A loop serine stood out at the binding site of the target, a polyketide cyclase: both the heavy chain (HC) and light chain (LC) of the starting antibody Fv hydrogen-bonded to it. All structures and binding outcomes here are predictions, unsupported by measured affinities.

Target: MQKLEQTKNSITITINKPIDEVFKFTTNPAKTHLWIPSIKKEVADNYPPAVGTIYKNCGEDGQWDTYKVTEFIDNQLFTLSDLENNYNVRYSYHPINDQQTEMTYFEWVNEGALSNPFTEDIIGNLKLVLES

Starting design: VH: QVQLKQSGPGLVQPGGSLSITCTVSGFSLEYSTIHWVRQSPGKGLEWLGVIGGEGDTDYNTPFTSRLSINKDNSKSQVFFKMNSLQSNDTAIYYCARFQKNSRFLKYYWGQGTLVTVSA VL: DIQMTQSPVILSVSPGERVSFSCRASQSIDDDLHWYQQRTNGSPRLLIKYANVLASGIPSRFSGSGSGTDFTLSINSVESEDIADYYCQQTYSLPYTFGAGTKLELK

Numbering is sequential along each chain. Antibody residues are marked HC or LC; unmarked residues, such as that serine, Ser115, are the target's.

## Round 1: LC 49, 53

LC Lys49, hydrogen-bonded to Ser115, was mutated to Leu, and LC Val53, resting against the same serine, to Phe. The pair was computed to be unfavorable. The phenylalanine reached Lys3 and Ser115 through Pro117, but this apparently did not offset losing the hydrogen bond and HC Lys106's salt bridges to Asp82 and Glu84.

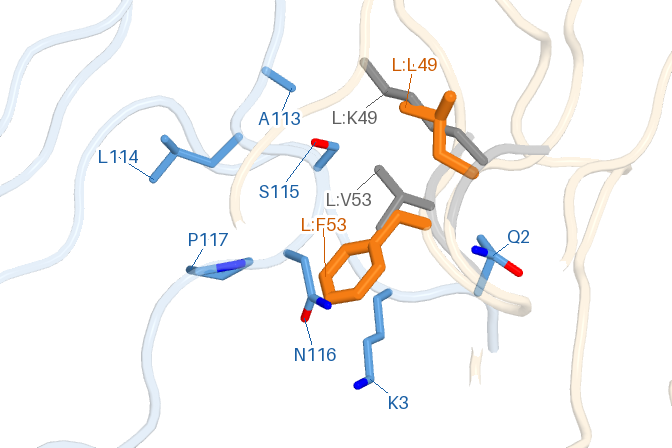
LC Lys49 to Leu and Val53 to Phe near Lys3 and Ser115, with old side chains gray, new ones orange and target residues blue. These views use one predicted model apiece and draw its polar contacts as dashes; a bond that most other predictions lack is treated as absent in the text.

## Round 2: LC 49, 92

LC Lys49 to Glu accompanied LC Tyr92 to Thr, replacing contacts with Ser115 and with Glu60 and Asp61, respectively. The predicted effect was strongly negative. No reliable binding geometry emerged, leaving the cause unresolved.

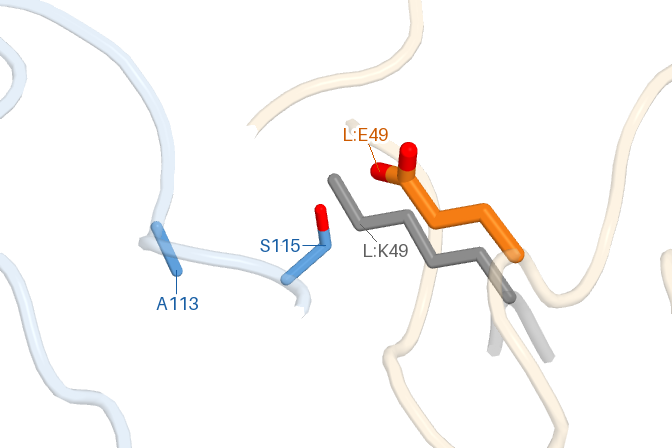
LC Lys49 to Glu near Ala113 and Ser115.

## Round 3: HC 103, 104; LC 49, 50

HC Arg103 to Ile and Phe104 to Gln altered two partners of Tyr87; LC Lys49 to Thr and Tyr50 to Ser altered two of Ser115. A weaker binder was expected. The glutamine hydrogen-bonded to Ala113 and Ser115, but the isoleucine lacked arginine's packing with Glu107 and Phe118, and both LC replacements only grazed Ser115. Lost packing probably outweighed the new bonds.

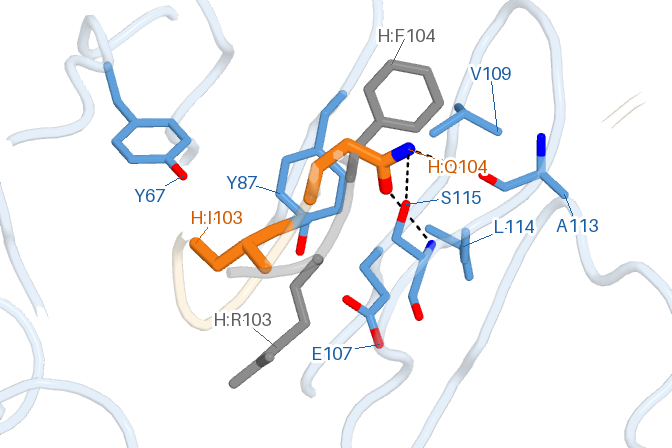
HC Arg103 to Ile and Phe104 to Gln near Tyr87 and Ser115.

## Round 4: HC 31, 103; LC 49, 91

HC Tyr31, lying against Thr66 and Leu83, became Leu, and LC Thr91, skimming Asp61, became Gly, alongside HC Arg103 to Lys and LC Lys49 to Glu. The set was predicted to be highly deleterious. The antibody could not be placed reliably, as in round 2, which shared the LC charge reversal.

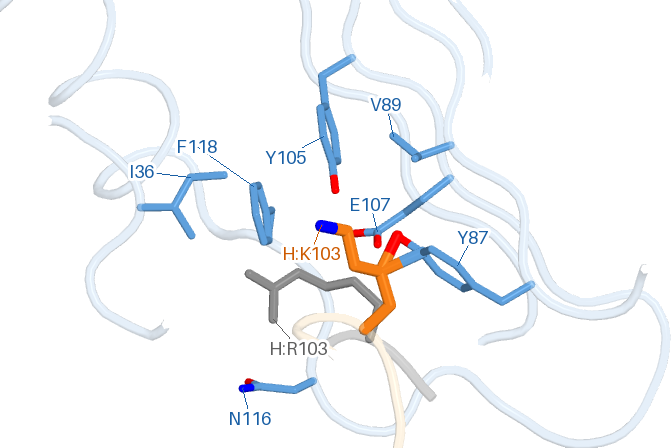
HC Arg103 to Lys near Tyr87 and Phe118.

## Round 5: HC 101; LC 96

HC Asn101, hydrogen-bonded to Asp65 and Tyr67, was mutated to Ser, and LC Tyr96, bonded to Asp61, to His. The variant was far inferior by the score. Its geometry was uncertain, though the shorter histidine may have failed to reach Asp61.

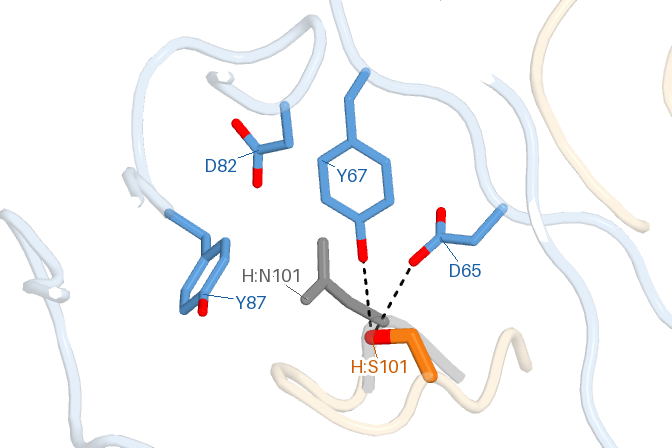
HC Asn101 to Ser near Asp65 and Tyr67.

## Round 6: HC 27, 33, 103, 105

HC Phe27 to Leu and Thr33 to Leu changed marginal contacts near Glu84 and Gln63, respectively. HC Arg103 again became Lys, and HC Leu105, whose backbone bonded to Ser115, became Gln. Together they were computed to be very unfavorable, and no dependable structure explained why.

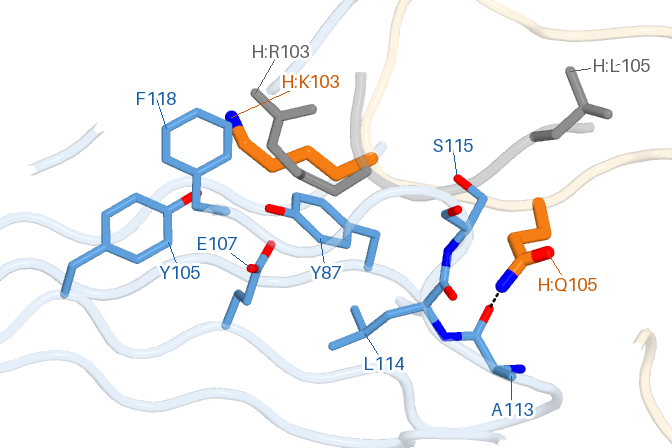
HC Arg103 to Lys and Leu105 to Gln near Tyr87 and Ser115.

## Round 7: HC 31, 97, 106; LC 96

HC Arg97 to Ile and Lys106 to Tyr replaced salt-bridge partners of Glu84, while HC Tyr31 to Leu and LC Tyr96 to His recurred. A much weaker binder was expected. Contacts could not be assigned, but removing positive charges opposite an acidic patch plausibly contributed.

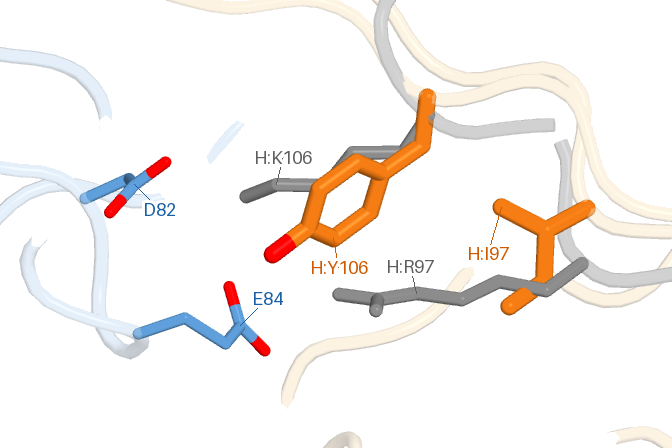
HC Lys106 to Tyr and Arg97 to Ile, overlaid on the parent pose near Asp82 and Glu84.

## Round 8: HC 103; LC 53

HC Arg103, spanning Tyr87, Glu107 and Phe118, was mutated to Ser, and LC Val53, beside Ser115, to Thr. The predicted effect was negative. The new hydroxyls bonded to Glu107 and the Ser115 backbone, respectively, but losing Phe118 packing and the HC Lys106 salt bridges likely cost more.

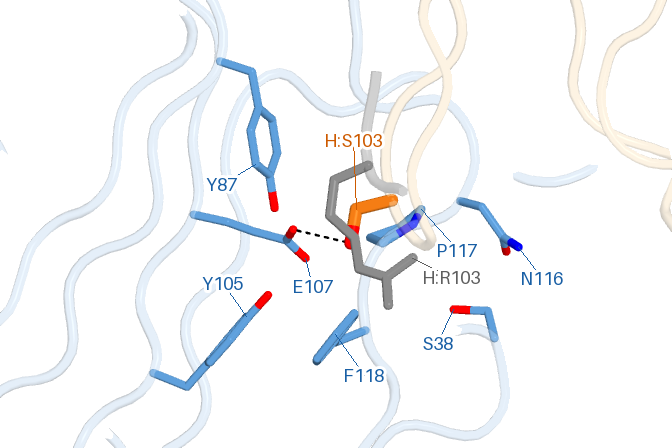
HC Arg103 to Ser near Tyr87 and Glu107.

## Round 9: LC 92, 93

LC Tyr92, which lay against Glu60 and shared a backbone hydrogen bond with Asp61, became Leu; LC Ser93, scarcely reaching Asp61, became Lys. The pair was predicted to be beneficial and entered the parent sequence. The leucine preserved both contacts, the lysine packed against Glu60, and HC Arg103 gained packing with Asn116. Positive charge may have suited this acidic loop, although neither mutation was tested alone.

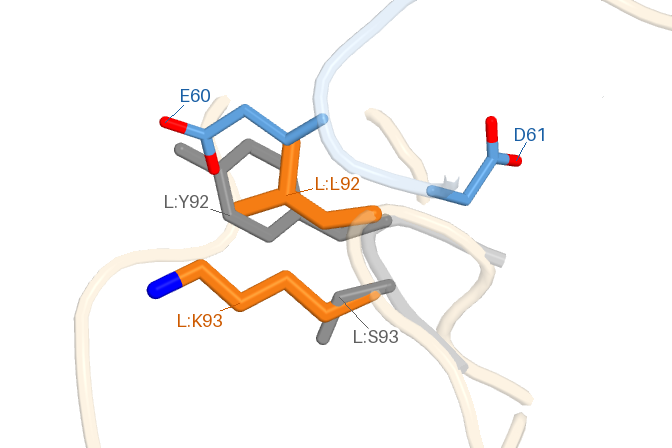
LC Tyr92 to Leu and Ser93 to Lys near Glu60 and Asp61.

## Round 10: HC 31; LC 94

HC Tyr31 to Leu was paired with LC Leu94 to Gly; the former residue had contacted Thr66 and Leu83, the latter Asp61. The result scored as far inferior to the new parent sequence. No trustworthy complex was obtained, but smaller side chains may have weakened both patches.

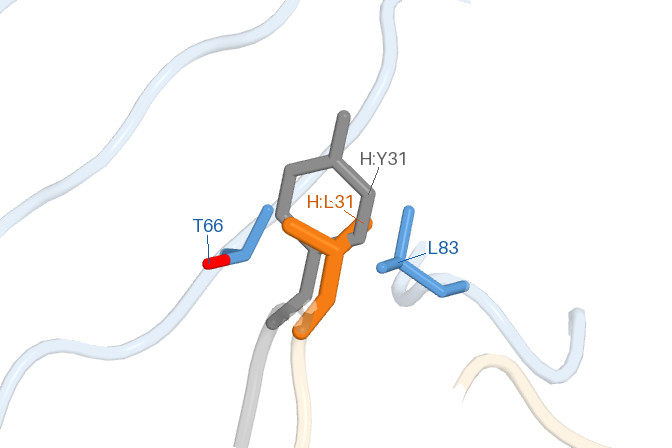
HC Tyr31 to Leu near Thr66 and Leu83.

## Round 11: LC 54, 92

LC Leu54, at the fringe near Gln2, was mutated to Val, and LC Leu92, engaging Glu60 and Asp61, to Ala. This was computed to be unfavorable. The valine remained peripheral, while the alanine hardly met the loop and LC Lys93 lost its Glu60 packing, suggesting that LC 92 needed bulk.

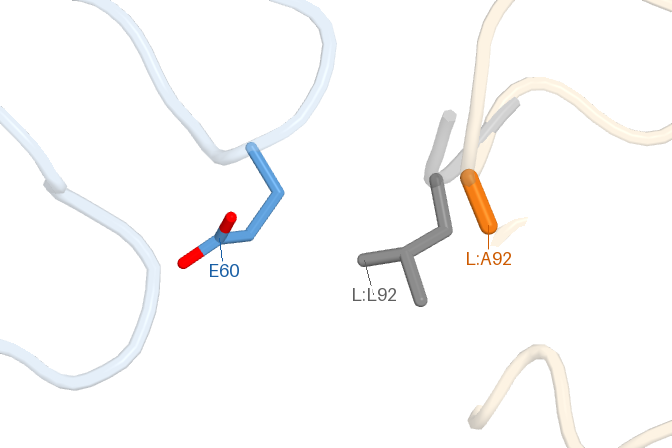
LC Leu92 to Ala near Glu60.

## Round 12: HC 26, 99; LC 49, 91

HC Gln99, bonded to the Trp64 backbone, became Arg, and LC Lys49, bonded to Ser115, became Thr. HC Gly26 to Asn and LC Thr91 to Tyr altered faint contacts with Glu84 and Asp61. The predicted effect was strongly negative. The arginine formed salt bridges with Asp82 and Glu84, but HC Lys106 lost Asp82 and both hydrogen bonds disappeared, apparently a poor exchange.

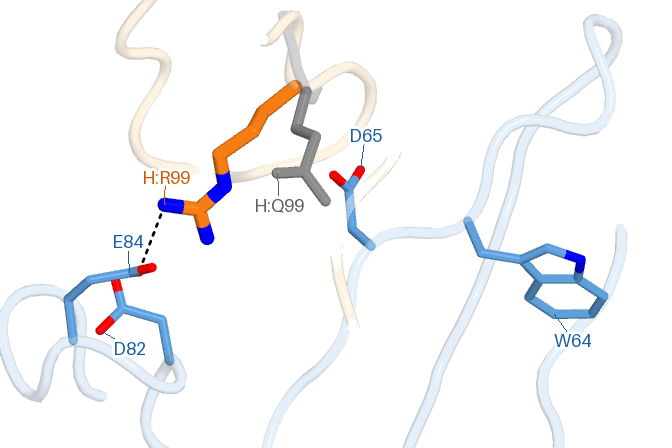
HC Gln99 to Arg near Trp64, Asp82 and Glu84.

## Round 13: HC 101, 105, 106; LC 92

HC Asn101, now only brushing Asp65 and Tyr67, became Phe. HC Leu105 to Ile, HC Lys106 to Arg and LC Leu92 to Lys changed partners of Ser115, Asp82 and Glu60, respectively. The combination was predicted to be deleterious. The phenylalanine added packing and the lysine paired with Glu60, but the arginine left Asp82 for the Glu111 backbone, and LC 92 lost its Asp61 bond. These losses may have dominated.

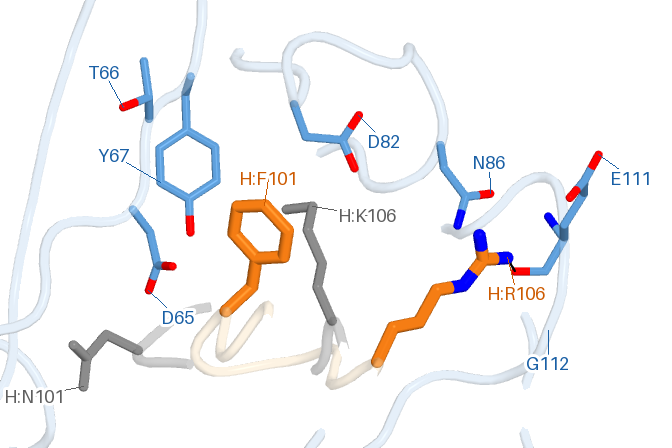
HC Asn101 to Phe and Lys106 to Arg near Tyr67, Asp82 and Glu111.

## Round 14: HC 101, 103, 104, 105

HC Asn101 to Ala, Arg103 to Ser, Phe104 to Tyr and Leu105 to Pro changed the loop facing Tyr67, Tyr87, Val109 and Ser115. The variant was expected to bind more weakly. The tyrosine contacted Asn86 and Val109, the serine retained only Tyr87, and proline, lacking an amide hydrogen, lost the Ser115 bond. A looser hold on Ser115 through Phe118 was the likely cause.

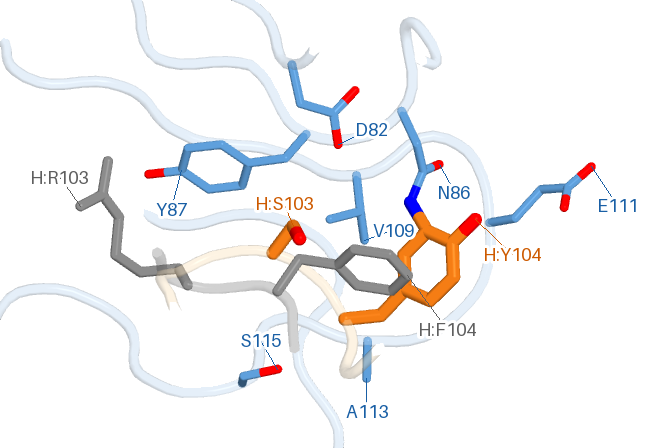
HC Arg103 to Ser and Phe104 to Tyr near Tyr87 and Val109, with the parent overlaid on the new pose.

## Round 15: HC 100, 105, 106; LC 94

HC Lys100 to Gly and Lys106 to Asn replaced salt-bridge partners of Asp61 and Asp82, accompanied by HC Leu105 to Ile beside Ser115 and LC Leu94 to Trp beside Asp61. The set was computed to be highly unfavorable. The model was too uncertain to interpret, though lost charge pairing was again plausible.

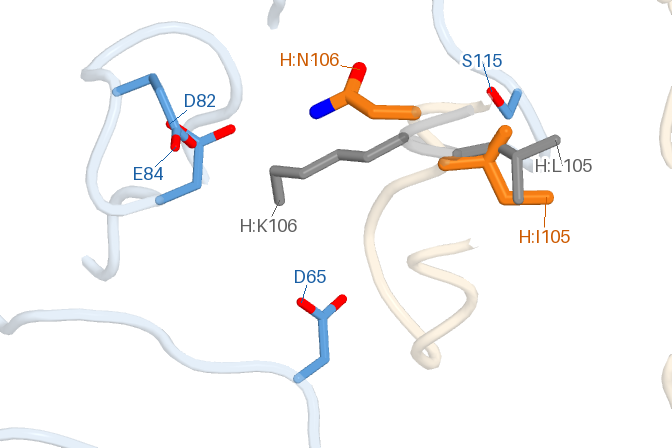
HC Lys106 to Asn and Leu105 to Ile, overlaid on the parent pose near Asp82 and Ser115.

## Round 16: HC 27, 33

HC Phe27, loosely adjoining Glu84, was mutated to Arg, and HC Thr33, skimming Gln63 and Trp64, to Gln. The variant was inferior by the score. The arginine paired with Glu84, the glutamine bonded to the Trp64 backbone, and LC Lys93 bridged to Glu60. However, HC Arg103 released Asn116 and HC Lys106 released Asp82, perhaps outweighing those gains.

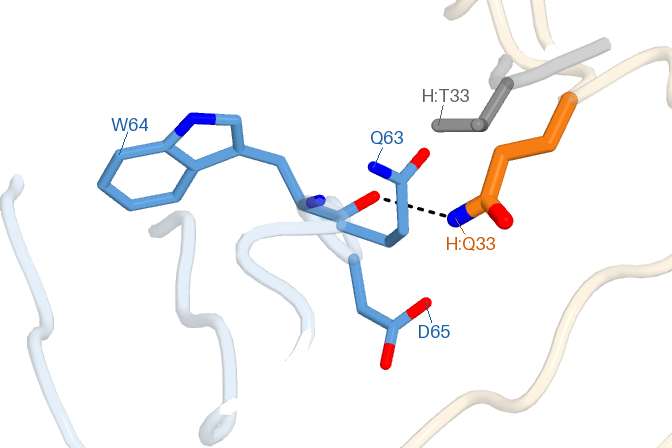
HC Thr33 to Gln near Gln63 and Trp64.

## Round 17: HC 101, 102, 103; LC 31

HC Asn101 to Pro and Ser102 to Arg changed residues beside Tyr67. HC Arg103, covering Tyr87 and Ser115 through Phe118, became Asp, and LC Asp31, now grazing Asn116, became Asn. The predicted effect was positive, and all four were kept. The proline packed against Asp65 and Tyr67; the new arginine lay against Tyr67, Tyr87 and Phe118 and hydrogen-bonded to Tyr91 and Tyr105. HC Asp103 and LC Asn31 both bonded to Asn116. Arginine's flat, charged tip suits aromatic surroundings, so HC 102 may have taken over from HC 103, although no mutation was isolated.

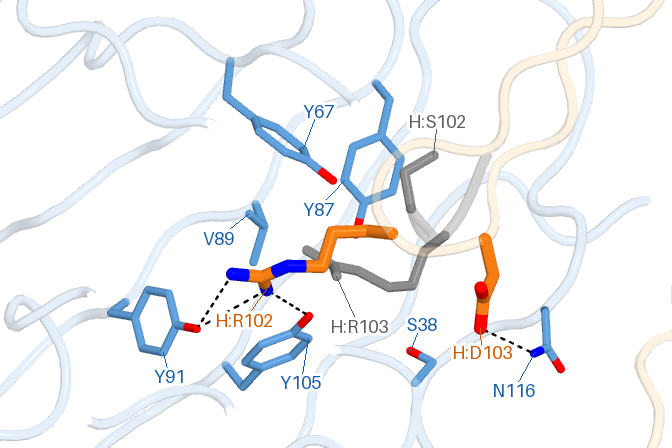
HC Ser102 to Arg and Arg103 to Asp near Tyr67, Tyr87, Tyr91, Tyr105 and Asn116.

## What the predictions favored

The best design combined rounds 9 and 17 and was expected to be a much stronger binder than the start, with a confidently modelled interface.

Final design: VH: QVQLKQSGPGLVQPGGSLSITCTVSGFSLEYSTIHWVRQSPGKGLEWLGVIGGEGDTDYNTPFTSRLSINKDNSKSQVFFKMNSLQSNDTAIYYCARFQKPRDFLKYYWGQGTLVTVSA VL: DIQMTQSPVILSVSPGERVSFSCRASQSIDNDLHWYQQRTNGSPRLLIKYANVLASGIPSRFSGSGSGTDFTLSINSVESEDIADYYCQQTLKLPYTFGAGTKLELK

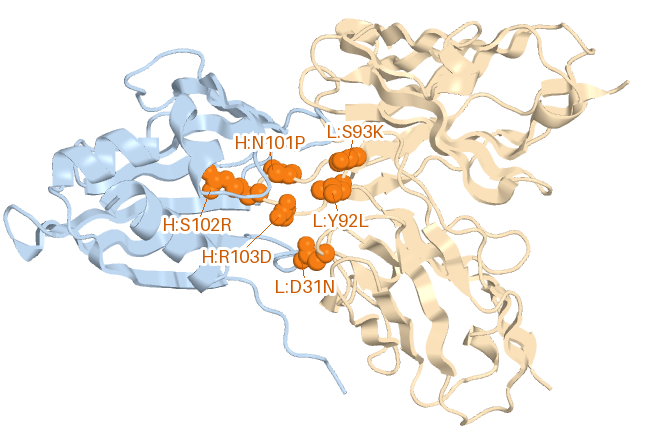
The final complex, with the target pale blue, the antibody pale orange and mutated side chains as orange spheres.

Because mutations always came in groups, individual preferences remain inferences. The predictions favored HC Arg102 among the target's aromatic rings, flanked by HC Pro101, Asp103 and Phe104. Acidic patches suited basic partners: HC Arg97 and Lys106 at the Asp82 and Glu84 pair, HC Lys100 at Asp61, and LC Lys93 at Glu60. Bulky HC Tyr31 and LC Leu92, Leu94 and Tyr96 supplied packing, while LC Lys49, LC Tyr50 and the HC Leu105 backbone held Ser115.

The predictions argued against shrinking those packing residues, replacing LC Lys49, removing HC Arg103 without a substitute beside Phe118, or adding contacts at the expense of the HC Lys106 salt bridge to Asp82.